Designing a minibinder for the flavodoxin-like domain of sulfite reductase

The target is the flavodoxin-like domain of sulfite reductase [NADPH] subunit beta from Schizosaccharomyces pombe: LTILFASDGGTAENVAKRLQNRASARGSKCKIMAMDDFPIEELGNEKNVVVLVSTAGQGEFPQNGREFWEAIKGADLNLSELKYGVFGFGDYEYWPRKEDKIYYNRPGKQLDARFVELGAAPLVTLGLGNDQDPDGWETAYNLWEPELW

The starting design is a helical minibinder of 84 residues: GKEEVEEIEKRLKKIEKRIKKLEGKELSPEDQKILDYVKRRKKRYEELAKKIKGGPYSPLKVYVMNVRLNRREELLDELEEREQ

Folding the sequences together gives this model.
């Protein structure tokens, strides 16, 4: 299991460490690193990848995920043997205007769609954390994580 | 091919020159963190470039390296703009 994270404030990294601990407790051997630390050219050799990614700027990937996204966006990769999960962190009210809601969790949404385009199969439906939920991102995360196993 | 790998090496040399020019300036604490990040990634990219040069040609590895170099150049552009 490879766990990738990206966030400007560290939220995705902290949640990734929590997920790593839970996967290890279940007997899974895990690698954990920032998205931009992963050797993207070898992504087609991975069997199981989980990505935890925040939303930055106007729907942009965080600083430590931008190289990954730019590469995978244009890469000729075959991910047909890859199983994946994506959980995004966002704030539905950060951009209050209706036309700006496209920025909400855009990195997670874009990555999920691109994995499917490259042939990967989801382990779980895309998770969308929202700071406006009763427990913030944990509201969605606590429903999403159990479905990975 | 060979021309693409030579271009990667040229870009890395240009990036190193830009880093050294910025090292001679007093940067804000935030800008110094950005420069330090660019410097750490440069060392990893030099290692990867050696593997690309020494191995069979891989269009995927060259493409990914060019994306990595683009990002480094963007960060340097931002630092240089703020230091004008």
């Amino acid at each position: 299991l490879t766990i990738l994270f990206a966030s400007d404030g560290g939220t995705a990294e902290n949640v990734a460490k929590r997920l790593q601990n839970r996967a290890s407790a279940r007997g899974s051997k895990c690698k954990i690193m920032a998205m931009d630390d992963f050797p993207i050219e070898e992504l087609g050799n991975e069997k199981n990848v989980v990505v935890l990614v925040s939303t930055a700027g106007q729907g942009e990937f965080p600083q430590n995920g931008r190289e990954f996204w730019e590469a995978i966006k244009g890469a000729d990769l075959n991910l047909s043997e890859l199983k994946y999960g994506v959980f995004g962190f966002g704030d539905y009210e950060y951009w209050p205007r209706k036309e700006d809601k496209i920025y909400y969790n855009r990195p997670g949404k874009q990555l999920d769609a691109r994995f499917v385009e490259l042939g990967a199969a989801p382990l779980v439906t895309l998770g969308l954390g929202n700071d406006q939920d009763p427990d913030g991102w944990e509201t969605a995360y606590n429903l999403w994580e159990p479905e990975l196993w | 091919g060979k021309e693409e790998v030579e271009e990667i090496e040229k870009r890395l040399k240009k990036i190193e020159k830009r880093i050294k020019k910025l090292e001679g300036k007093e940067l804000s604490p935030e800008d110094q963190k950005i420069l330090d990040y660019v410097k750490r990634r440069k060392k990893r990219y030099e290692e990867l470039a050696k593997k690309i040069k020494g191995g069979p040609y891989s269009p995927l590895k060259v493409y990914v390296m060019n994306v990595r170099l683009n990002r480094r150049e963007e960060l340097l552009d931002e630092l240089e703009e703020r230091e004008q």

The site joins two stretches of the target. In one, the acidic D36, D37, E41 and E42 flank the nonpolar F38, P39 and I40. The other runs from the polar Q63, R66, E67 and E70 to the small A71, G74 and A75, followed by L77. All structures and binding effects described here are predicted by computation, not measured in experiments.

Each variant is made from the current lead and compared with it. The first lead is the starting design, which has no reliably predicted position on the target. Below, target residues are labelled as such, and all others belong to the binder.

1. L60→N, R68→K and R71→T, all in helix 3, send computed binding down. They remove a nonpolar side chain and two arginines, but neither design is placed reliably enough to trace the loss to a contact.

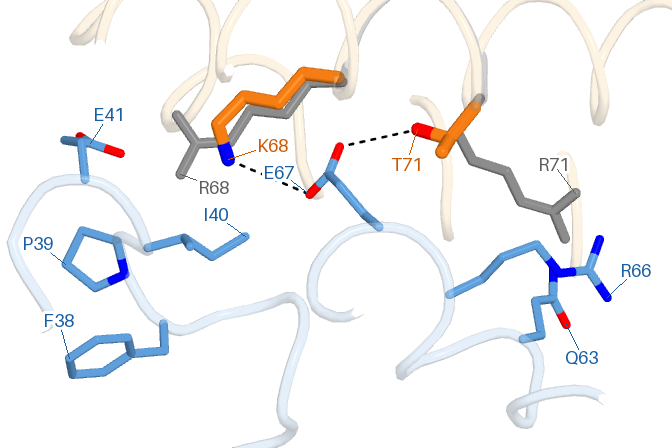
R68→K and R71→T near target I40, Q63 and E67, with old side chains gray, new ones orange and target residues blue. Dashes in these pictures mark polar contacts in a single prediction; the text goes by what most predictions agree on, which may be fewer bonds.

2. With V67→Y and R68→Y, computed binding goes down. Helix 3 gains two bulky rings and loses a positive charge, and its placement remains uncertain.

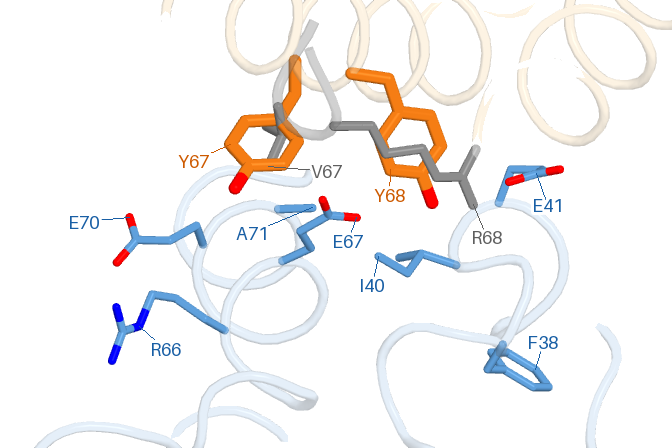
V67→Y and R68→Y with target I40, E67, E70 and A71.

3. Combining Y63→L, V67→K and R68→N lowers computed binding. This removes a ring and shifts a positive charge by one position, without producing a dependable interface to interpret.

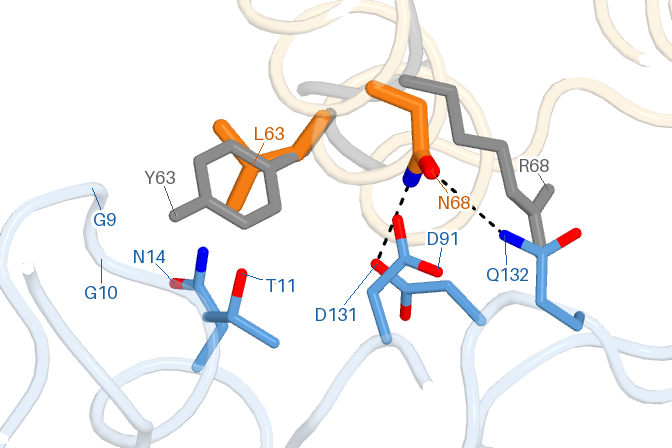
Y63→L and R68→N near target T11, N14 and D131, with the old binder laid onto the new pose.

4. R44→N in helix 2 joins V64→N and R68→Q in helix 3, and computed binding falls. Neutral amides may suit an acidic site less well than arginines do, but the uncertain structures cannot confirm this. The starting design remains the current lead.

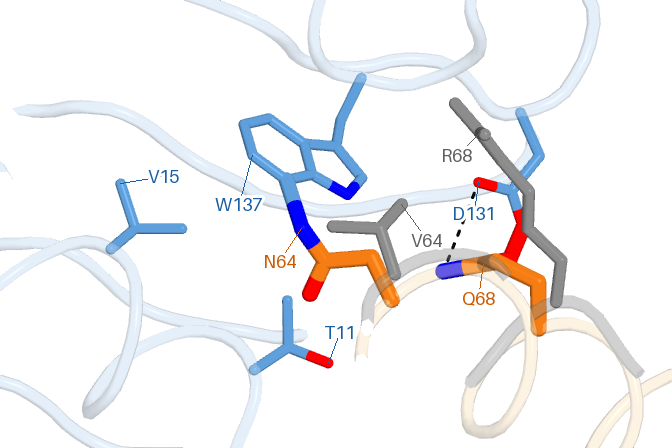
R68→Q and V64→N near target T11, V15 and W137, with the old binder overlaid on the new pose.

5. The single replacement Y63→H in helix 3 sends computed binding sharply up, and this variant becomes the current lead. The binder now has a well-defined position. H63 hydrogen-bonds to the backbone of target A71 and rests against target A71, G74 and A75. Such small residues leave the backbone accessible, which plausibly suits a compact polar ring, although there are no trustworthy tyrosine contacts in the starting design for comparison.

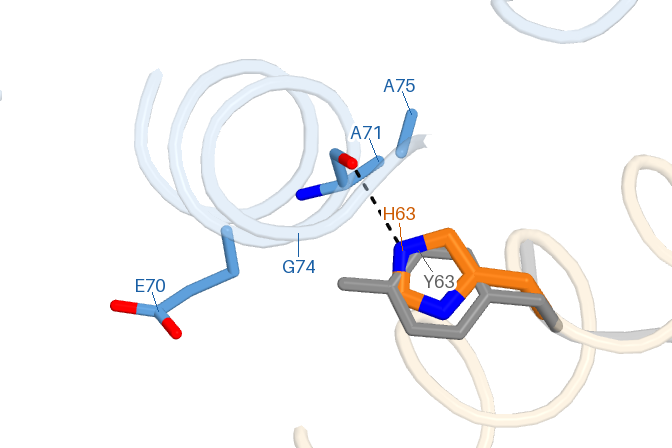
Y63→H beside target E70, A71, G74 and A75.

6. With R40→E in helix 2 and P59→K in helix 3, computed binding goes up slightly, and both are kept. Neither position touches the target consistently, before or after. Elsewhere, Y37 loses hydrogen bonds to target D36 and E67, and R44 loses its bond to the backbone of target D37. The contacts do not explain the gain; removing a proline may steady helix 3.

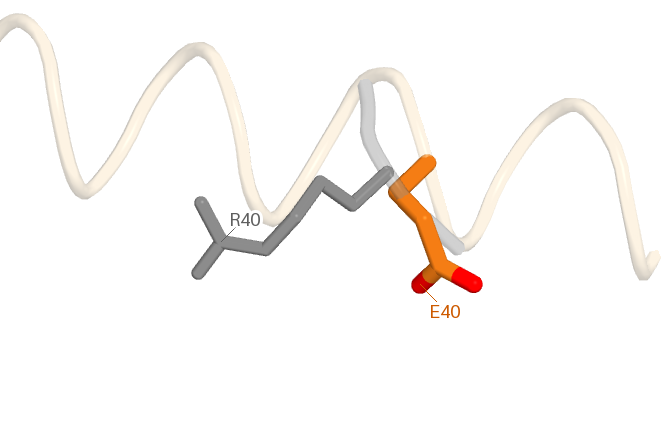
R40→E, with the old binder laid onto the new pose and no target residue close enough to draw.

7. R41→N in helix 2 and V67→T in helix 3 drive computed binding far down. R41 forms a salt bridge with target D37, which the short, neutral asparagine hardly reaches. Threonine keeps the valine's packing against target E67, E70 and A71, but puts a hydroxyl in place of a methyl. Either change could be costly, and new contacts from Y37 and R44 do not compensate.

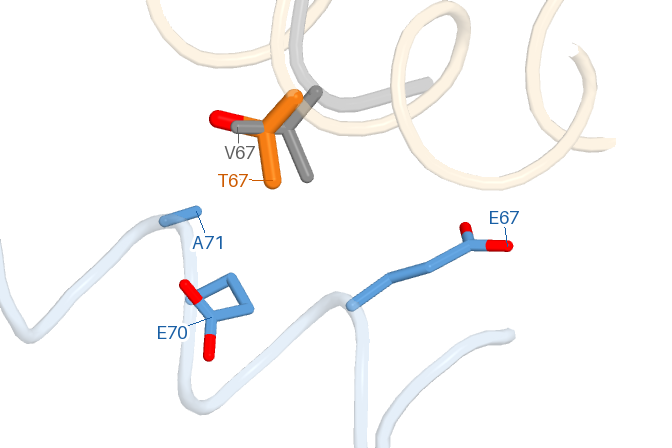
V67→T against target E67, E70 and A71.

8. Pairing V64→L with R68→Y brings a large fall in computed binding. R68 hydrogen-bonds to the backbone of target D36 and F38, lies against target I40 and forms a salt bridge with target E67. Tyrosine only grazes that glutamate. Leucine keeps the valine's contacts with target I40 and E41 and also reaches target A71. The lost arginine network is a likely cause, though the larger leucine may contribute.

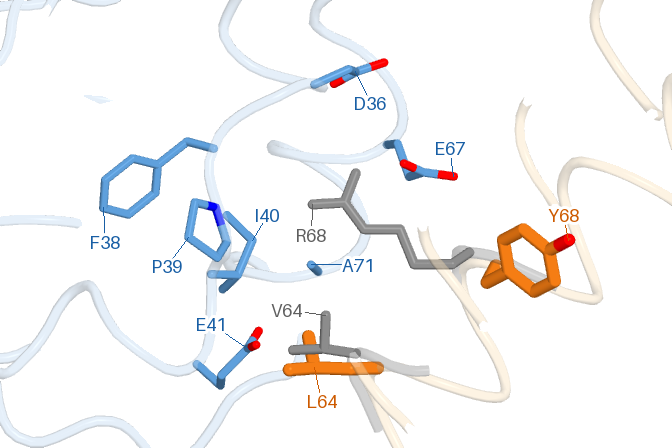
V64→L and R68→Y among target D36, F38, I40, E67 and A71.

9. After R41→Y, L60→R and K61→N, computed binding goes down steeply. In the current lead, R41 pairs with target D37, L60 packs against target E41 and L77, and K61 touches target E41. The variant alters all of these side chains and can no longer be placed reliably, so their effects cannot be separated.

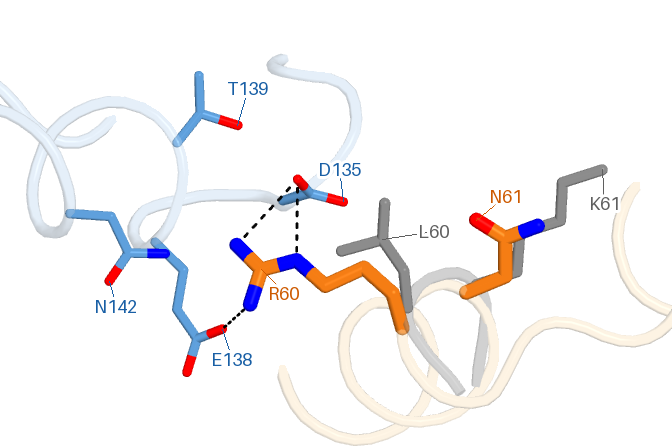
L60→R and K61→N near target D135, E138 and N142, with the old binder overlaid on the new pose.

10. R41→T together with V64→L greatly reduces computed binding. The placement again becomes uncertain. Threonine cannot supply the salt bridge to target D37, and leucine may fit less well than valine over target I40 and E41.

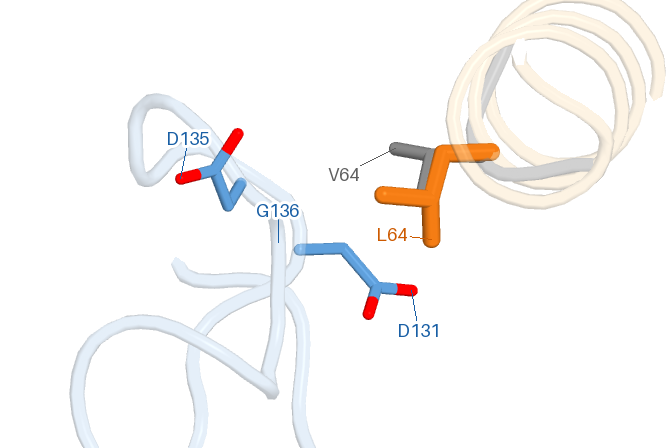
V64→L near target D131, D135 and G136, with the old binder laid onto the new pose.

11. L12→H in helix 1 and Y37→F in helix 2 raise computed binding, giving a new lead. Position 12 stays out of steady contact. Y37 merely brushes target E67, whereas F37 packs against target Q63. Nearby, R41 gains packing and a backbone hydrogen bond at target D36, plus a salt bridge to target E67, which R72 gives up. Removing the hydroxyl may let helix 2 settle better, but that replacement is not tested alone.

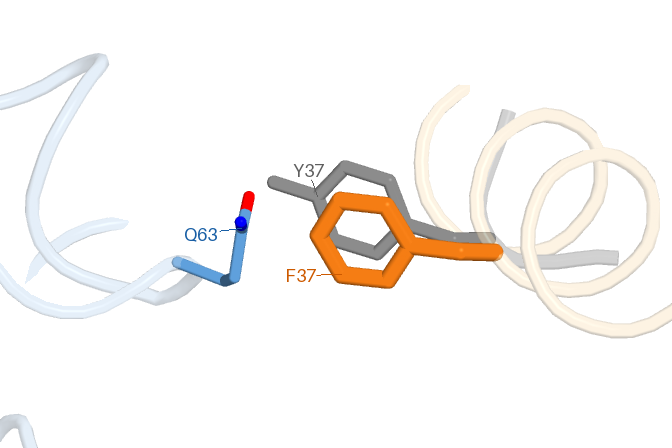
Y37→F beside target Q63, with the old binder overlaid on the new pose.

12. With H12→I, F37→Y and R68→Y, computed binding goes down. Position 12 still makes no lasting contact, and the restored Y37 trades packing on target Q63 for glancing touches. Y68 lies against target E67 but lacks the arginine's salt bridge and its bonds to the backbone of target D36 and F38. As in variant 8, a ring seems a poor substitute for those polar interactions.

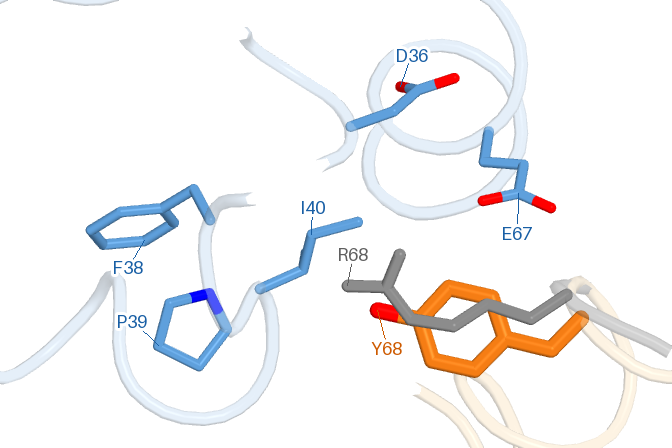
R68→Y with target D36, F38, I40 and E67.

13. L48→Y, alone in helix 2, leaves computed binding about the same. Leucine's packing against target P39 gives way to a hydrogen bond with target E41, while I52 and K61 lose touch with that glutamate. Gains and losses appear to balance, and the current lead keeps L48.

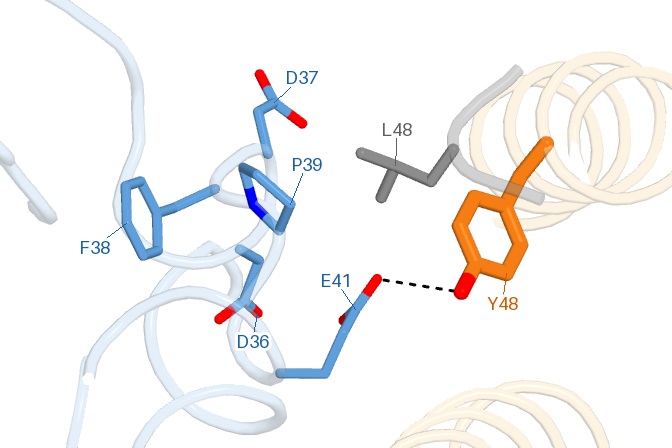
L48→Y near target P39 and E41.

14. When K61→N accompanies V64→L, computed binding drops sharply. Asparagine loses the lysine's contact with target E41. L64 again adds target A71 to its packing, while F37 leaves target Q63 and L48 shifts from target P39 to E41. Every variant with V64→L so far falls steeply, suggesting that extra bulk here disturbs the fit, although other replacements always come with it.

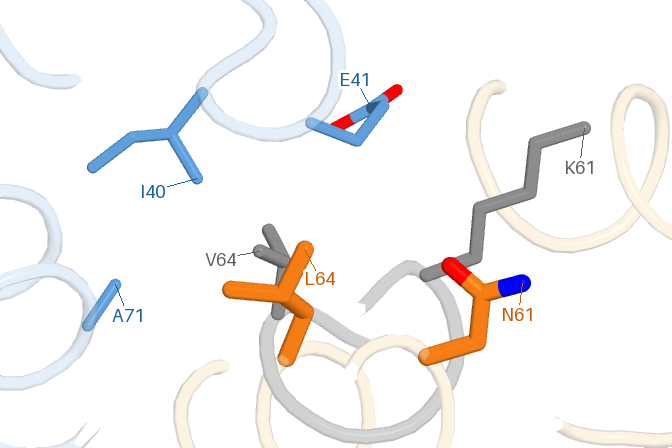
V64→L and K61→N with target I40, E41 and A71.

15. I8→L, K39→E and K61→S, one in each helix, move computed binding up, and all are carried forward. Positions 8 and 39 have no stable target contact in either design, and serine scarcely reaches target E41, where the lysine packed. L48 now packs on that glutamate, and K51 forms salt bridges with target E41 and E42. These pairings may outweigh the packing lost by I52 and L60, but no single replacement can take the credit.

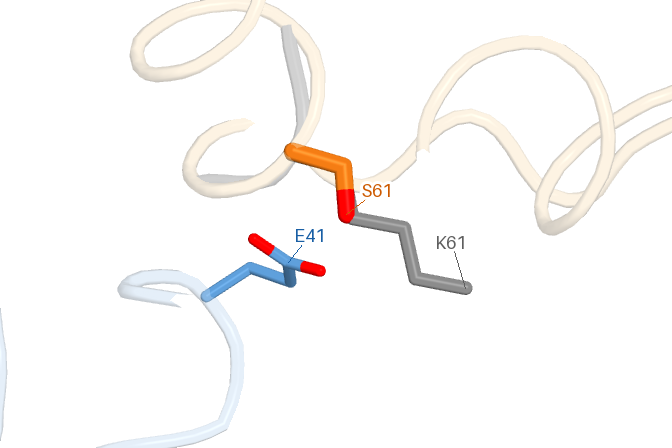
K61→S beside target E41.

16. R41→I, H63→V and V67→N take computed binding far down. The variant has no dependable placement. Isoleucine cannot reproduce the salt bridges from R41 to target D37 and E67, valine cannot make the histidine's hydrogen bond to target A71, and asparagine brings a polar amide where V67 packs. Any of these could contribute.

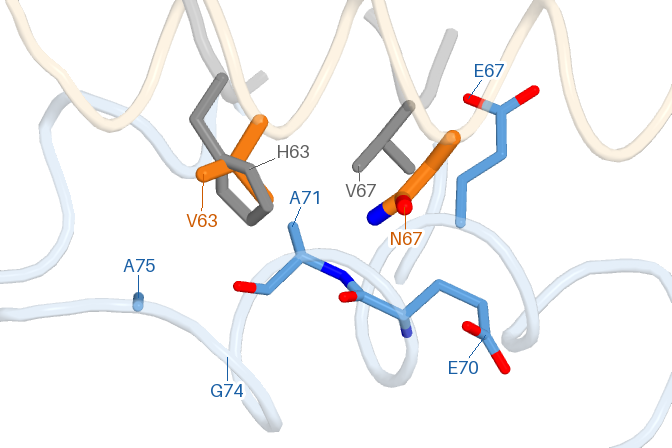
V67→N and H63→V with target E67, E70, A71 and A75.

17. The reversal H63→Y leaves computed binding essentially unchanged, and H63 stays. Tyrosine hydrogen-bonds to the backbone of target E70 instead of target A71, and covers target A71, G74 and A75. Either ring therefore serves in this design. The large advantage of histidine in variant 5 apparently depends on the rest of the sequence, which has since changed.

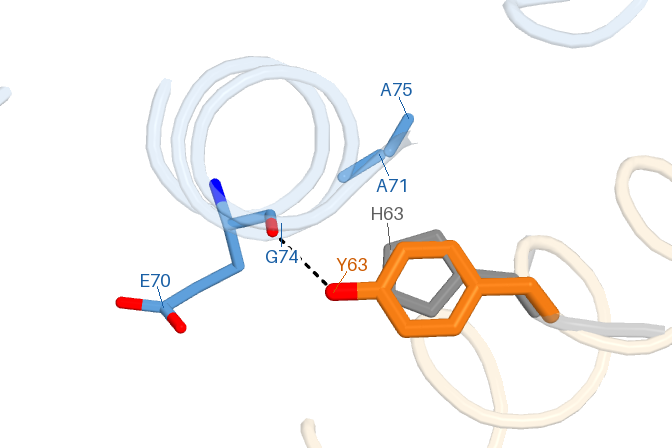
H63→Y against target E70, A71, G74 and A75.

18. S28→N in a loop, combined with R41→T and H63→L, brings computed binding down. Position 28 has no steady contact either way. T41 loses the arginine's hold on target D36 and D37 and only skims target E67. L63 still touches target A75 but loses the hydrogen bond and packing at target A71. R44 moves from target D37 to target D36 and E67, perhaps partly standing in for R41.

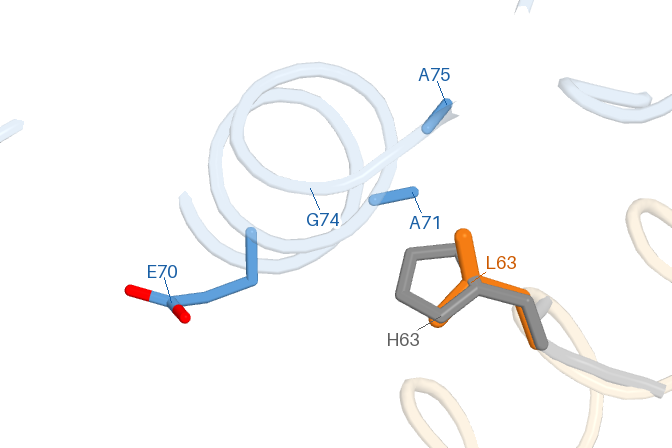
H63→L near target E70, A71, G74 and A75.

The best design overall is variant 15: GKEEVEELEKRHKKIEKRIKKLEGKELSPEDQKILDFVEERKKRYEELAKKIKGGPYSKLSVHVMNVRLNRREELLDELEEREQ

It carries I8→L, L12→H, Y37→F, K39→E, R40→E, P59→K, K61→S and Y63→H. Its computed binding is far above that of the start, and its interface is predicted with confidence.

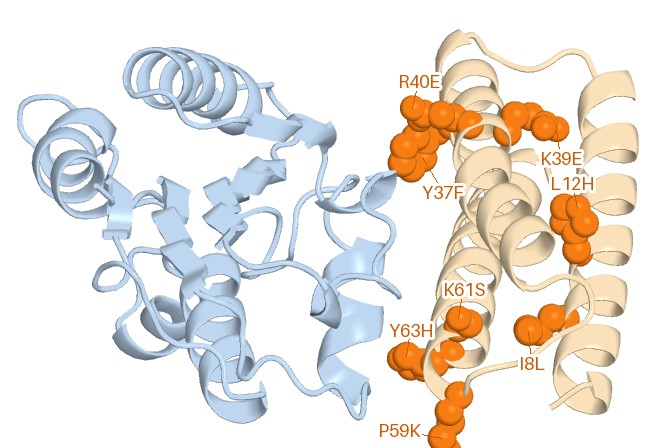
The final complex, with the target pale blue, the binder pale orange and side chains that differ from the start as orange spheres.

Against this target, the predictions favor long, positive side chains that can reach both carboxylates and backbone carbonyls. R41, R44 and R68 engage the patch formed by target D36, D37, F38 and E67, while K51 pairs with target E41 and E42. R71 hydrogen-bonds to target Q63, though it sits close to the like charge of target R66. Around these polar contacts, the predictions favor compact nonpolar residues, with V64 over target I40 and E41 and V67 over target E67, E70 and A71. F37 covers target Q63, and L48 and L60 rest on target E41. Position 63 is suited by a ring that can hydrogen-bond to the target backbone, either histidine or tyrosine in the final sequence. Position 48 tolerates tyrosine, and position 61 can be as small as serine.

The predictions disfavor removing R41 or R68, enlarging V64, or making V67 polar or bulky. Every variant with such a change lowers computed binding, although each contains several replacements, so this advice rests on recurring patterns rather than isolated tests.